Engineer: The target is a DUF1858 domain-containing protein from Syntrophotalea: MKKHIINGEMKIWDVIQDYPETYGIFRQFGYPDIRKGDTAVTSHFMKLRTAAHAYHIDLDKLLEALNDAIAGHDRGACATRH

The starting antibody Fv, numbered sequentially along each chain, is: VH: QVQLQESGPGLVAPSQSLSITCTVSGFSLSSSTVNWVRQPPGKGLEWLGMITSYGLTAYNSALKSRLSISKDNSKSQVFLKMNSLHTDDTARYYCARLTPDDMGYWGQGTTVTVSS VL: DIVLTQSPASLSASVGETVTITCRASGNIRGLVAWYQQKQGKSPQLLVYYTSNLADGVPSRFSGSGSGTQYSLKINSLQPDDFGSYYCQHLISSPFTFGGGTKLEIK

In silico complex, binder last:
Amino acid sequence: MKKHIINGEMKIWDVIQDYPETYGIFRQFGYPDIRKGDTAVTSHFMKLRTAAHAYHIDLDKLLEALNDAIAGHDRGACATRH
Amino acid sequence: QVQLQESGPGLVAPSQSLSITCTVSGFSLSSSTVNWVRQPPGKGLEWLGMITSYGLTAYNSALKSRLSISKDNSKSQVFLKMNSLHTDDTARYYCARLTPDDMGYWGQGTTVTVSS
Amino acid sequence: DIVLTQSPASLSASVGETVTITCRASGNIRGLVAWYQQKQGKSPQLLVYYTSNLADGVPSRFSGSGSGTQYSLKINSLQPDDFGSYYCQHLISSPFTFGGGTKLEIK
């Protein structure tokens, strides 16, 4: 159930690895491009809540956008477990 | 309980290589970043580099040509190698968890003396 | 590379006094600063992370503040156990440098 829900305790790189469709949403909210320079390094250990605080991003809105982008994943996986 | 422990050679001759092993317990290297820090006698802390959970490395720019960090997740070990040692490399060497979202856990450190 | 300048480099204070240690960054570090205490002969210990969050077990007489390029660690009502060295570190970008340290001596 919760394994398809993106939350503030997840690391940026883990989110993008699990859900590549979320990549562009971070840039839309003002986070630096994770493919470039030091941002690539820090994305491997920075949690979403930390990034939101440091870059003045509304965490609730970021999480809503990320979870909206992956809604199709949850539908298929969760239905087959029950 | 989170623990990190460094193991190194103690005394090393100039121009040789330094190898230090950090053995961790209470957490997985597949989910955490480990940093290396040194402290020369009577001086401040100097960040050397890190290895992330996914194996990405970053190094102190002044030392980058001489440093190599690697790990073995299955053995819970992180390795620091430094080539071309000089007496200025005499220091206490620490491994630690220092990234913003990890709690600050330090090993006890191991002293390395570079001397003829 | 971002350089952290700590001041003062050393200070002496009496038990019960309040002291402030500062850390100035050469570029914006966005609150990604940590403070460490190192007692003589011991490993550093985390006091404060993300500017103002106290690490577990750290007394509330320690507090951190700041933004942008200016950060401070404040110690209210100094205790004998507070003597030692204090370091700031930024975690915004590689290299994740430390400040030069502040040695606090208790009179």

Analyst: Every structure and change in binding discussed here is predicted rather than measured.

Engineer: Is heavy-chain D to E at position 101, in CDR-H3, deleterious to binding?

Analyst: No, it is predicted to be neutral, so D101 stays. Both side chains lie against target K47, form a salt bridge with R49 and hydrogen-bond to T50. The longer glutamate loses a hydrogen bond to the K47 backbone, but retaining the carboxylate seems to suffice in this basic patch.

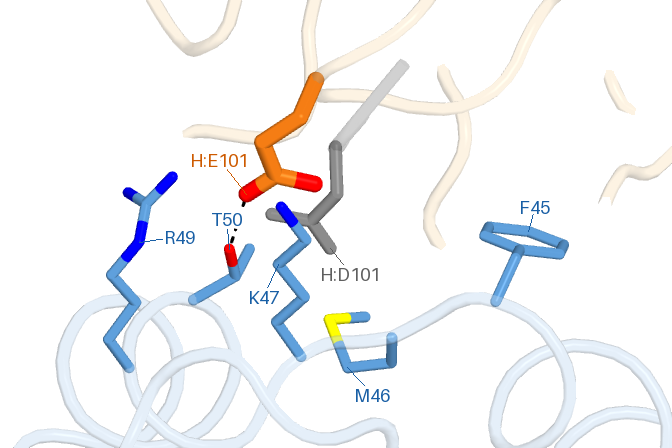
Heavy-chain D to E at position 101, with the old side chain gray, the new one orange and target residues including K47, R49 and T50 blue. In every panel, a dashed line is a polar contact in that particular model; the discussion ignores those that don't recur across predictions.

Engineer: With light-chain L to F at position 91, in CDR-L3, does the binder become less sticky?

Analyst: No, it is predicted to become stickier, and this mutant is now the current lead. Leucine has no consistent target contact, while phenylalanine just grazes target T42 and F45. The larger ring may fill space beside F45, though so light a touch only partly explains the gain.

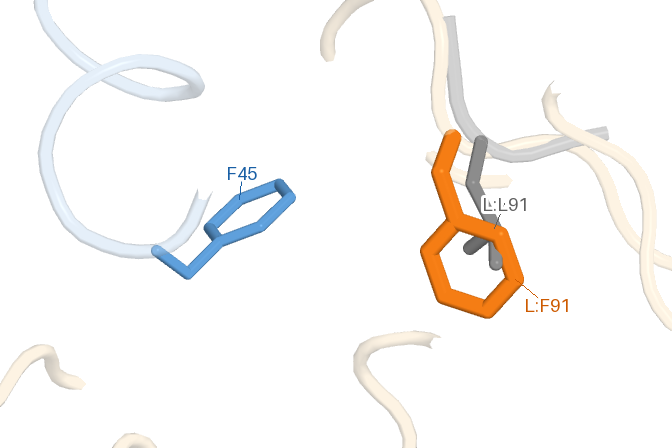
Light-chain L to F at position 91, with target F45.

Engineer: Does the mutant with light-chain F to I at position 96, in the same loop, hold on more tightly?

Analyst: Seemingly not; its modelled grip loosens, so F96 stays. The ring rests against target V41, T42 and F45, whereas isoleucine makes no lasting contact, probably for lack of reach. Heavy-chain M50 and light-chain S94 pick up target V41, and heavy-chain D101 gains a salt bridge with target K47, without making up the loss.

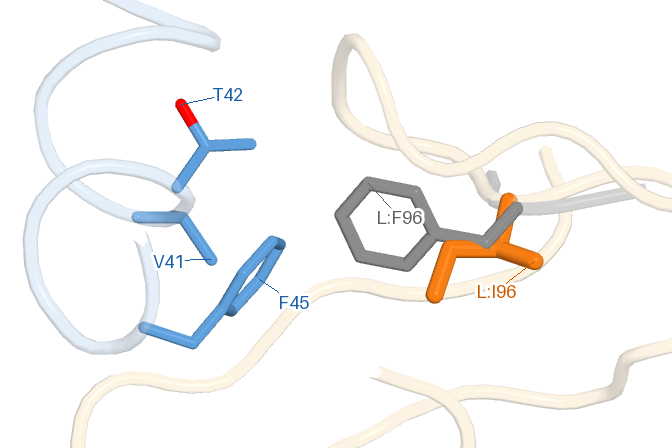
Light-chain F to I at position 96, with target V41, T42 and F45.

Engineer: Compared with the current lead, does heavy-chain Y to V at position 54, in CDR-H2, improve binding?

Analyst: No, predicted binding declines, and Y54 is kept. Tyrosine lies against target W13, Q17 and H44 and hydrogen-bonds to D14. Valine, with neither ring nor hydroxyl, retains only H44, which likely explains the decline. Light-chain F96 also loses contact with target T42.

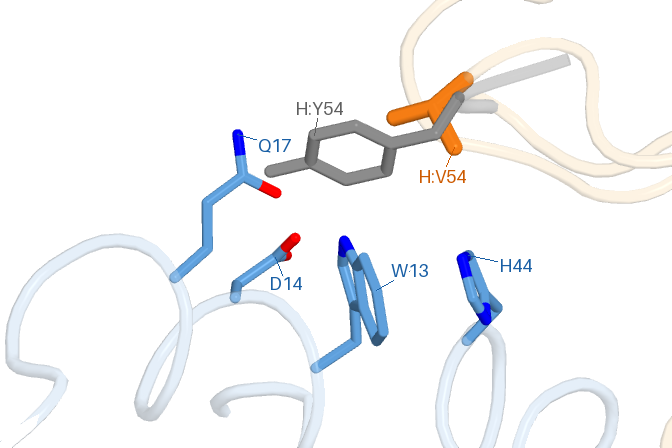
Heavy-chain Y to V at position 54, with target W13, D14, Q17 and H44.

Engineer: Is light-chain R to W at position 30, in CDR-L1, deleterious?

Analyst: Yes, strongly so in the prediction, and R30 stays. Arginine hydrogen-bonds to the backbone of target A54 and leans on A54 and Y55. A rigid indole may be unable to do both, but the mutant's modelled placement is too uncertain to say what it touches.

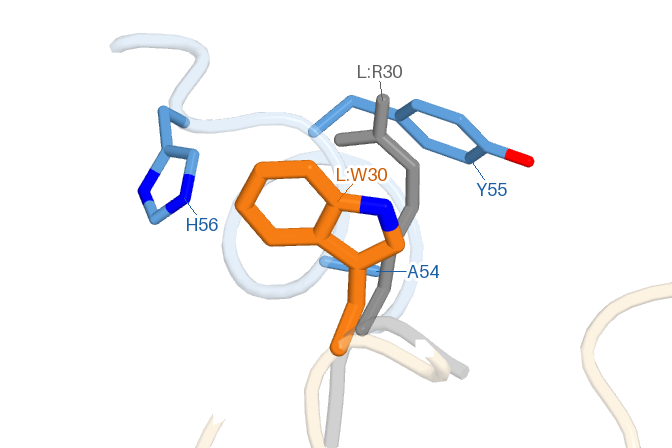
Light-chain R to W at position 30, with target A54, Y55 and H56.

Engineer: With heavy-chain G to D at position 104, in CDR-H3, does the binder become less sticky?

Analyst: No, it is computed to be stickier and becomes the current lead. Neither residue keeps in contact with the target, so the effect is probably indirect, perhaps from restraining a flexible loop. Heavy-chain D101 gains a hydrogen bond to the target K47 backbone and packing against T50, and heavy-chain T52 gains a hydrogen bond to target H44. Heavy-chain T99 lets go of target F45.

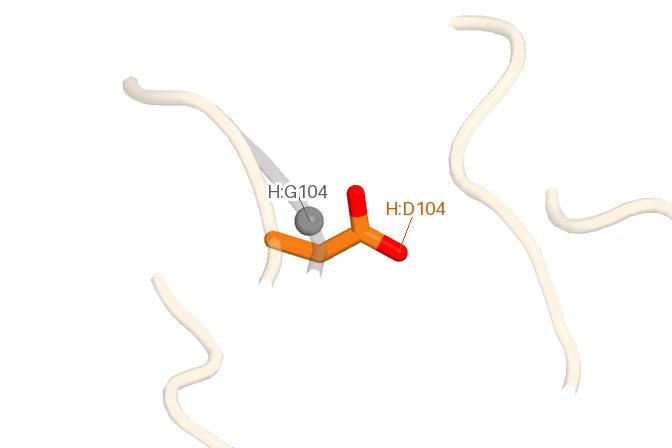
Heavy-chain G to D at position 104, with no target residue near enough to be drawn.

Engineer: Does heavy-chain L to T at position 56, in CDR-H2, give a tighter hold?

Analyst: Seemingly yes; the predicted grip tightens, and the mutation joins the current lead. Leucine contacts target V41 and H44, while threonine contacts only H44. A smaller, more polar side chain may suit the histidine's surroundings, but the contacts alone do not explain the gain.

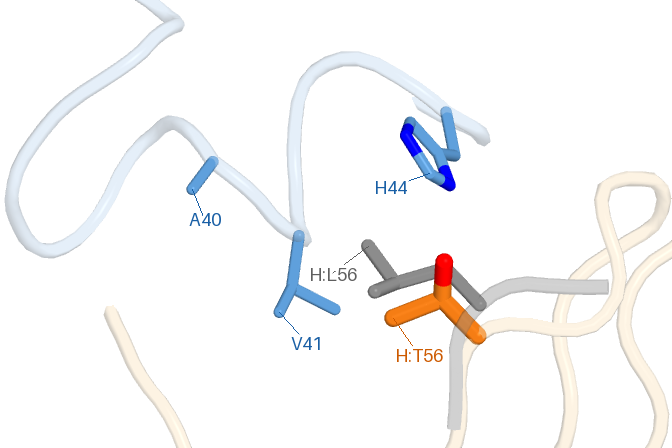
Heavy-chain L to T at position 56, with target A40, V41 and H44.

Engineer: Against the current lead, does heavy-chain T to D at position 52, also in CDR-H2, improve binding?

Analyst: No, computed binding declines, so T52 stays. Both residues sit against target H44 and hydrogen-bond to it. Heavy-chain T33, M50 and P100 gain contacts with target F45, V41 and M46 respectively, but heavy-chain Y54 loses target H44. The fit around that histidine may suffer.

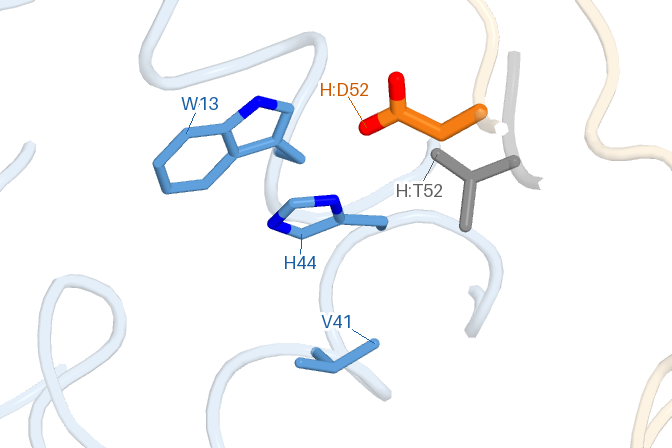
Heavy-chain T to D at position 52, with target W13, V41 and H44.

Engineer: Is heavy-chain T to N at position 52 deleterious?

Analyst: Yes, the predicted loss is large, and T52 again stays. Asparagine keeps both the packing and the hydrogen bond with target H44, so the contacts offer no explanation. Since it is uncharged, charge cannot account for both losses here; threonine's branched shape may be what matters.

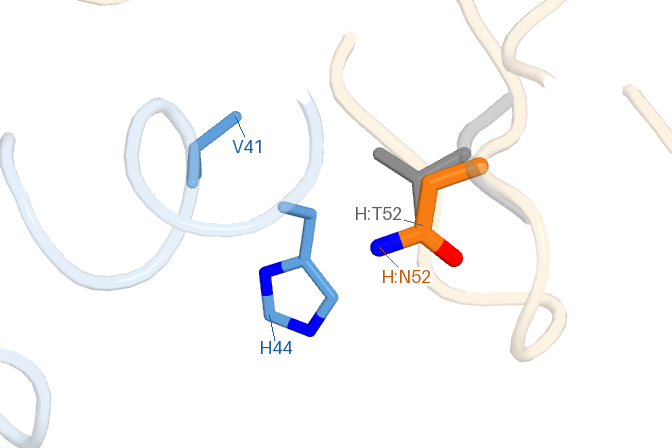
Heavy-chain T to N at position 52, with target V41 and H44.

Engineer: With heavy-chain D to G at position 101, does the binder become less sticky?

Analyst: Yes, far less sticky by prediction, so D101 is kept. In the current lead it nestles against target K47 and T50, hydrogen-bonding to T50 and the K47 backbone. Glycine keeps only the bond from its own backbone to target R49. The binder also shifts, and light-chain F91 loses target F45. Given that glutamate is tolerated, an acidic side chain probably anchors this loop.

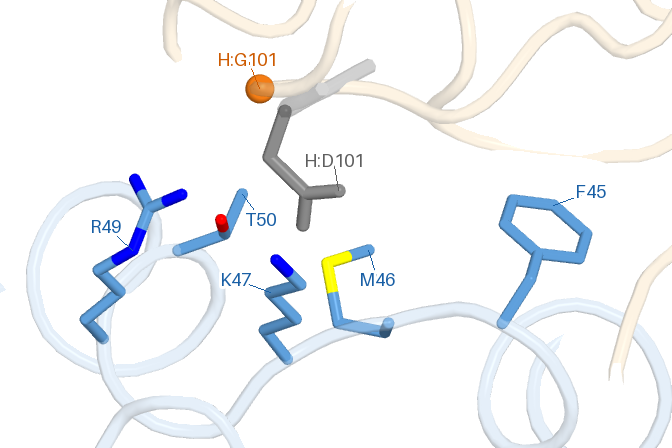
Heavy-chain D to G at position 101, with target residues including K47, R49 and T50.

Engineer: Does the mutant with heavy-chain P to L at position 100, next door in CDR-H3, hold on more tightly?

Analyst: Seemingly not; its computed grip loosens, and P100 stays. Proline contacts target F45, and leucine reaches both F45 and M46. Heavy-chain A58 also gains target V41, and the light-chain I92 backbone hydrogen-bonds to target T42. Added contacts do not explain a loss, which may come from giving up proline's restraint on the loop.

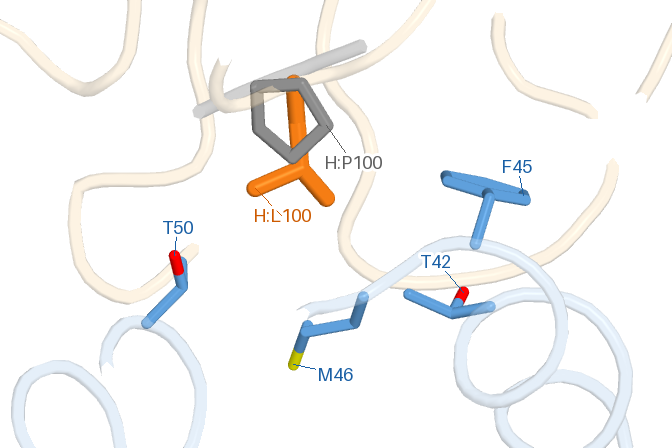
Heavy-chain P to L at position 100, with target T42, F45, M46 and T50.

Engineer: Does light-chain F to A at position 91 improve on the current lead's binding?

Analyst: No, predicted binding falls sharply, so F91 stays. In the current lead its ring is seated against target F45, whereas alanine only brushes target T42 and M46. A lone methyl group probably leaves that space unfilled.

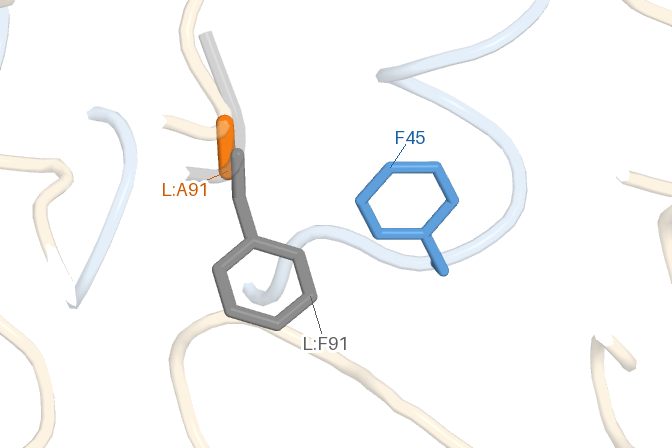
Light-chain F to A at position 91, with target F45.

Engineer: Is light-chain F to L at position 91, restoring the starting residue, deleterious?

Analyst: Yes, it is modelled as highly deleterious, and F91 remains. Leucine likewise gives up target F45 and only skims T42 and M46. Heavy-chain D102 loses its salt bridge with target K47, and light-chain F96 loses target T42. Gains elsewhere, including heavy-chain T33 against target F45, do not compensate. Hydrophobicity alone seems unable to replace the ring.

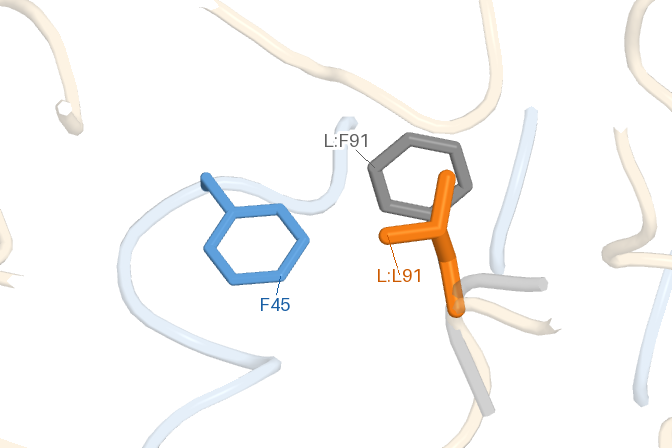
Light-chain F to L at position 91, with target F45.

Engineer: With light-chain I to W at position 92, in CDR-L3, does the binder become less sticky?

Analyst: Yes, it is expected to be less sticky, so I92 stays. Isoleucine lightly touches target D38, T42 and Y55. Tryptophan settles against Y55, but light-chain R30 loses both that residue and its hydrogen bond to the target A54 backbone. The indole may displace a more useful neighbour.

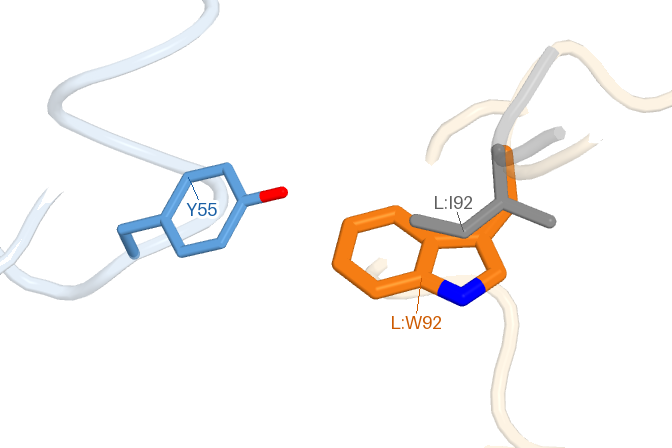
Light-chain I to W at position 92, with target Y55.

Engineer: Does heavy-chain T to Y at position 56 give a tighter hold?

Analyst: Seemingly not; the predicted grip loosens, and T56 is kept. Both residues contact target H44, so the ring adds no partner. Target T42 gains a hydrogen bond with the light-chain I92 backbone but loses contact with light-chain F96. With leucine also behind threonine, this site may prefer a compact residue.

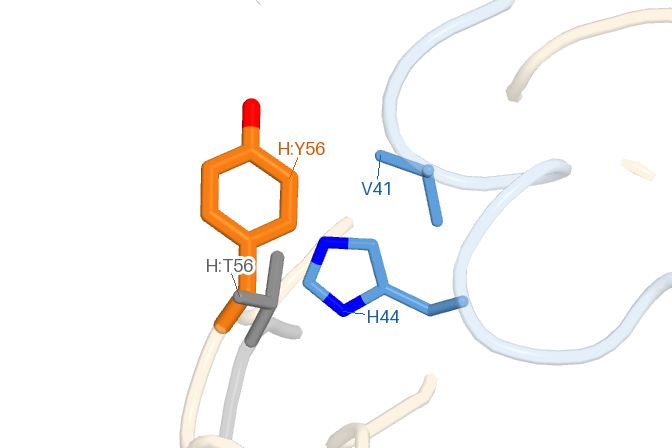
Heavy-chain T to Y at position 56, with target V41 and H44.

Engineer: Which design is best overall?

Analyst: The one combining light-chain L to F at position 91, heavy-chain G to D at position 104 and heavy-chain L to T at position 56. It is predicted to bind far better than the start, with a confidently modelled interface. Its sequence is: VH: QVQLQESGPGLVAPSQSLSITCTVSGFSLSSSTVNWVRQPPGKGLEWLGMITSYGTTAYNSALKSRLSISKDNSKSQVFLKMNSLHTDDTARYYCARLTPDDMDYWGQGTTVTVSS VL: DIVLTQSPASLSASVGETVTITCRASGNIRGLVAWYQQKQGKSPQLLVYYTSNLADGVPSRFSGSGSGTQYSLKINSLQPDDFGSYYCQHFISSPFTFGGGTKLEIK

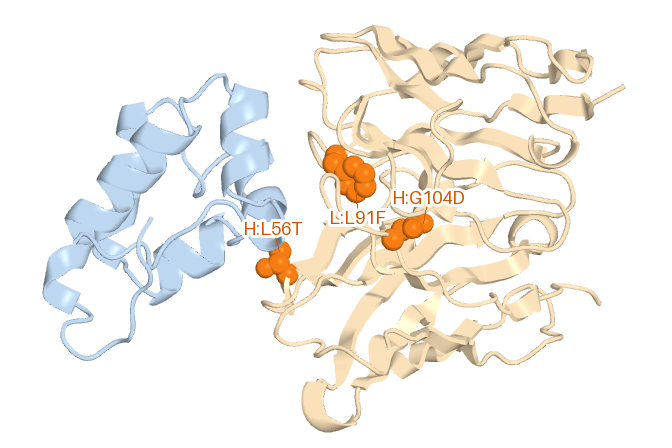
The whole final complex, with the target pale blue, the binder pale orange and side chains that differ from the start as orange spheres.

Engineer: What does this target want from a binder?

Analyst: The predictions favor aromatic rings at light-chain 91 and 96 and proline at heavy-chain 100, all around target F45. Near target H44 they favor compact threonines at heavy-chain 52 and 56, with heavy-chain Y54 reaching to target W13, D14 and Q17. They also favor an acidic residue at heavy-chain 101 facing target K47, R49 and T50, arginine at light-chain 30 against target A54 and Y55, and aspartate over glycine at heavy-chain 104, outside direct contact.

They argue against shrinking those aromatics, removing the acidic anchor, or placing aspartate or asparagine at heavy-chain 52. Extra bulk also fares poorly, whether as tryptophan at light-chain 30 or 92, tyrosine at heavy-chain 56 or leucine at heavy-chain 100, even where it adds contacts.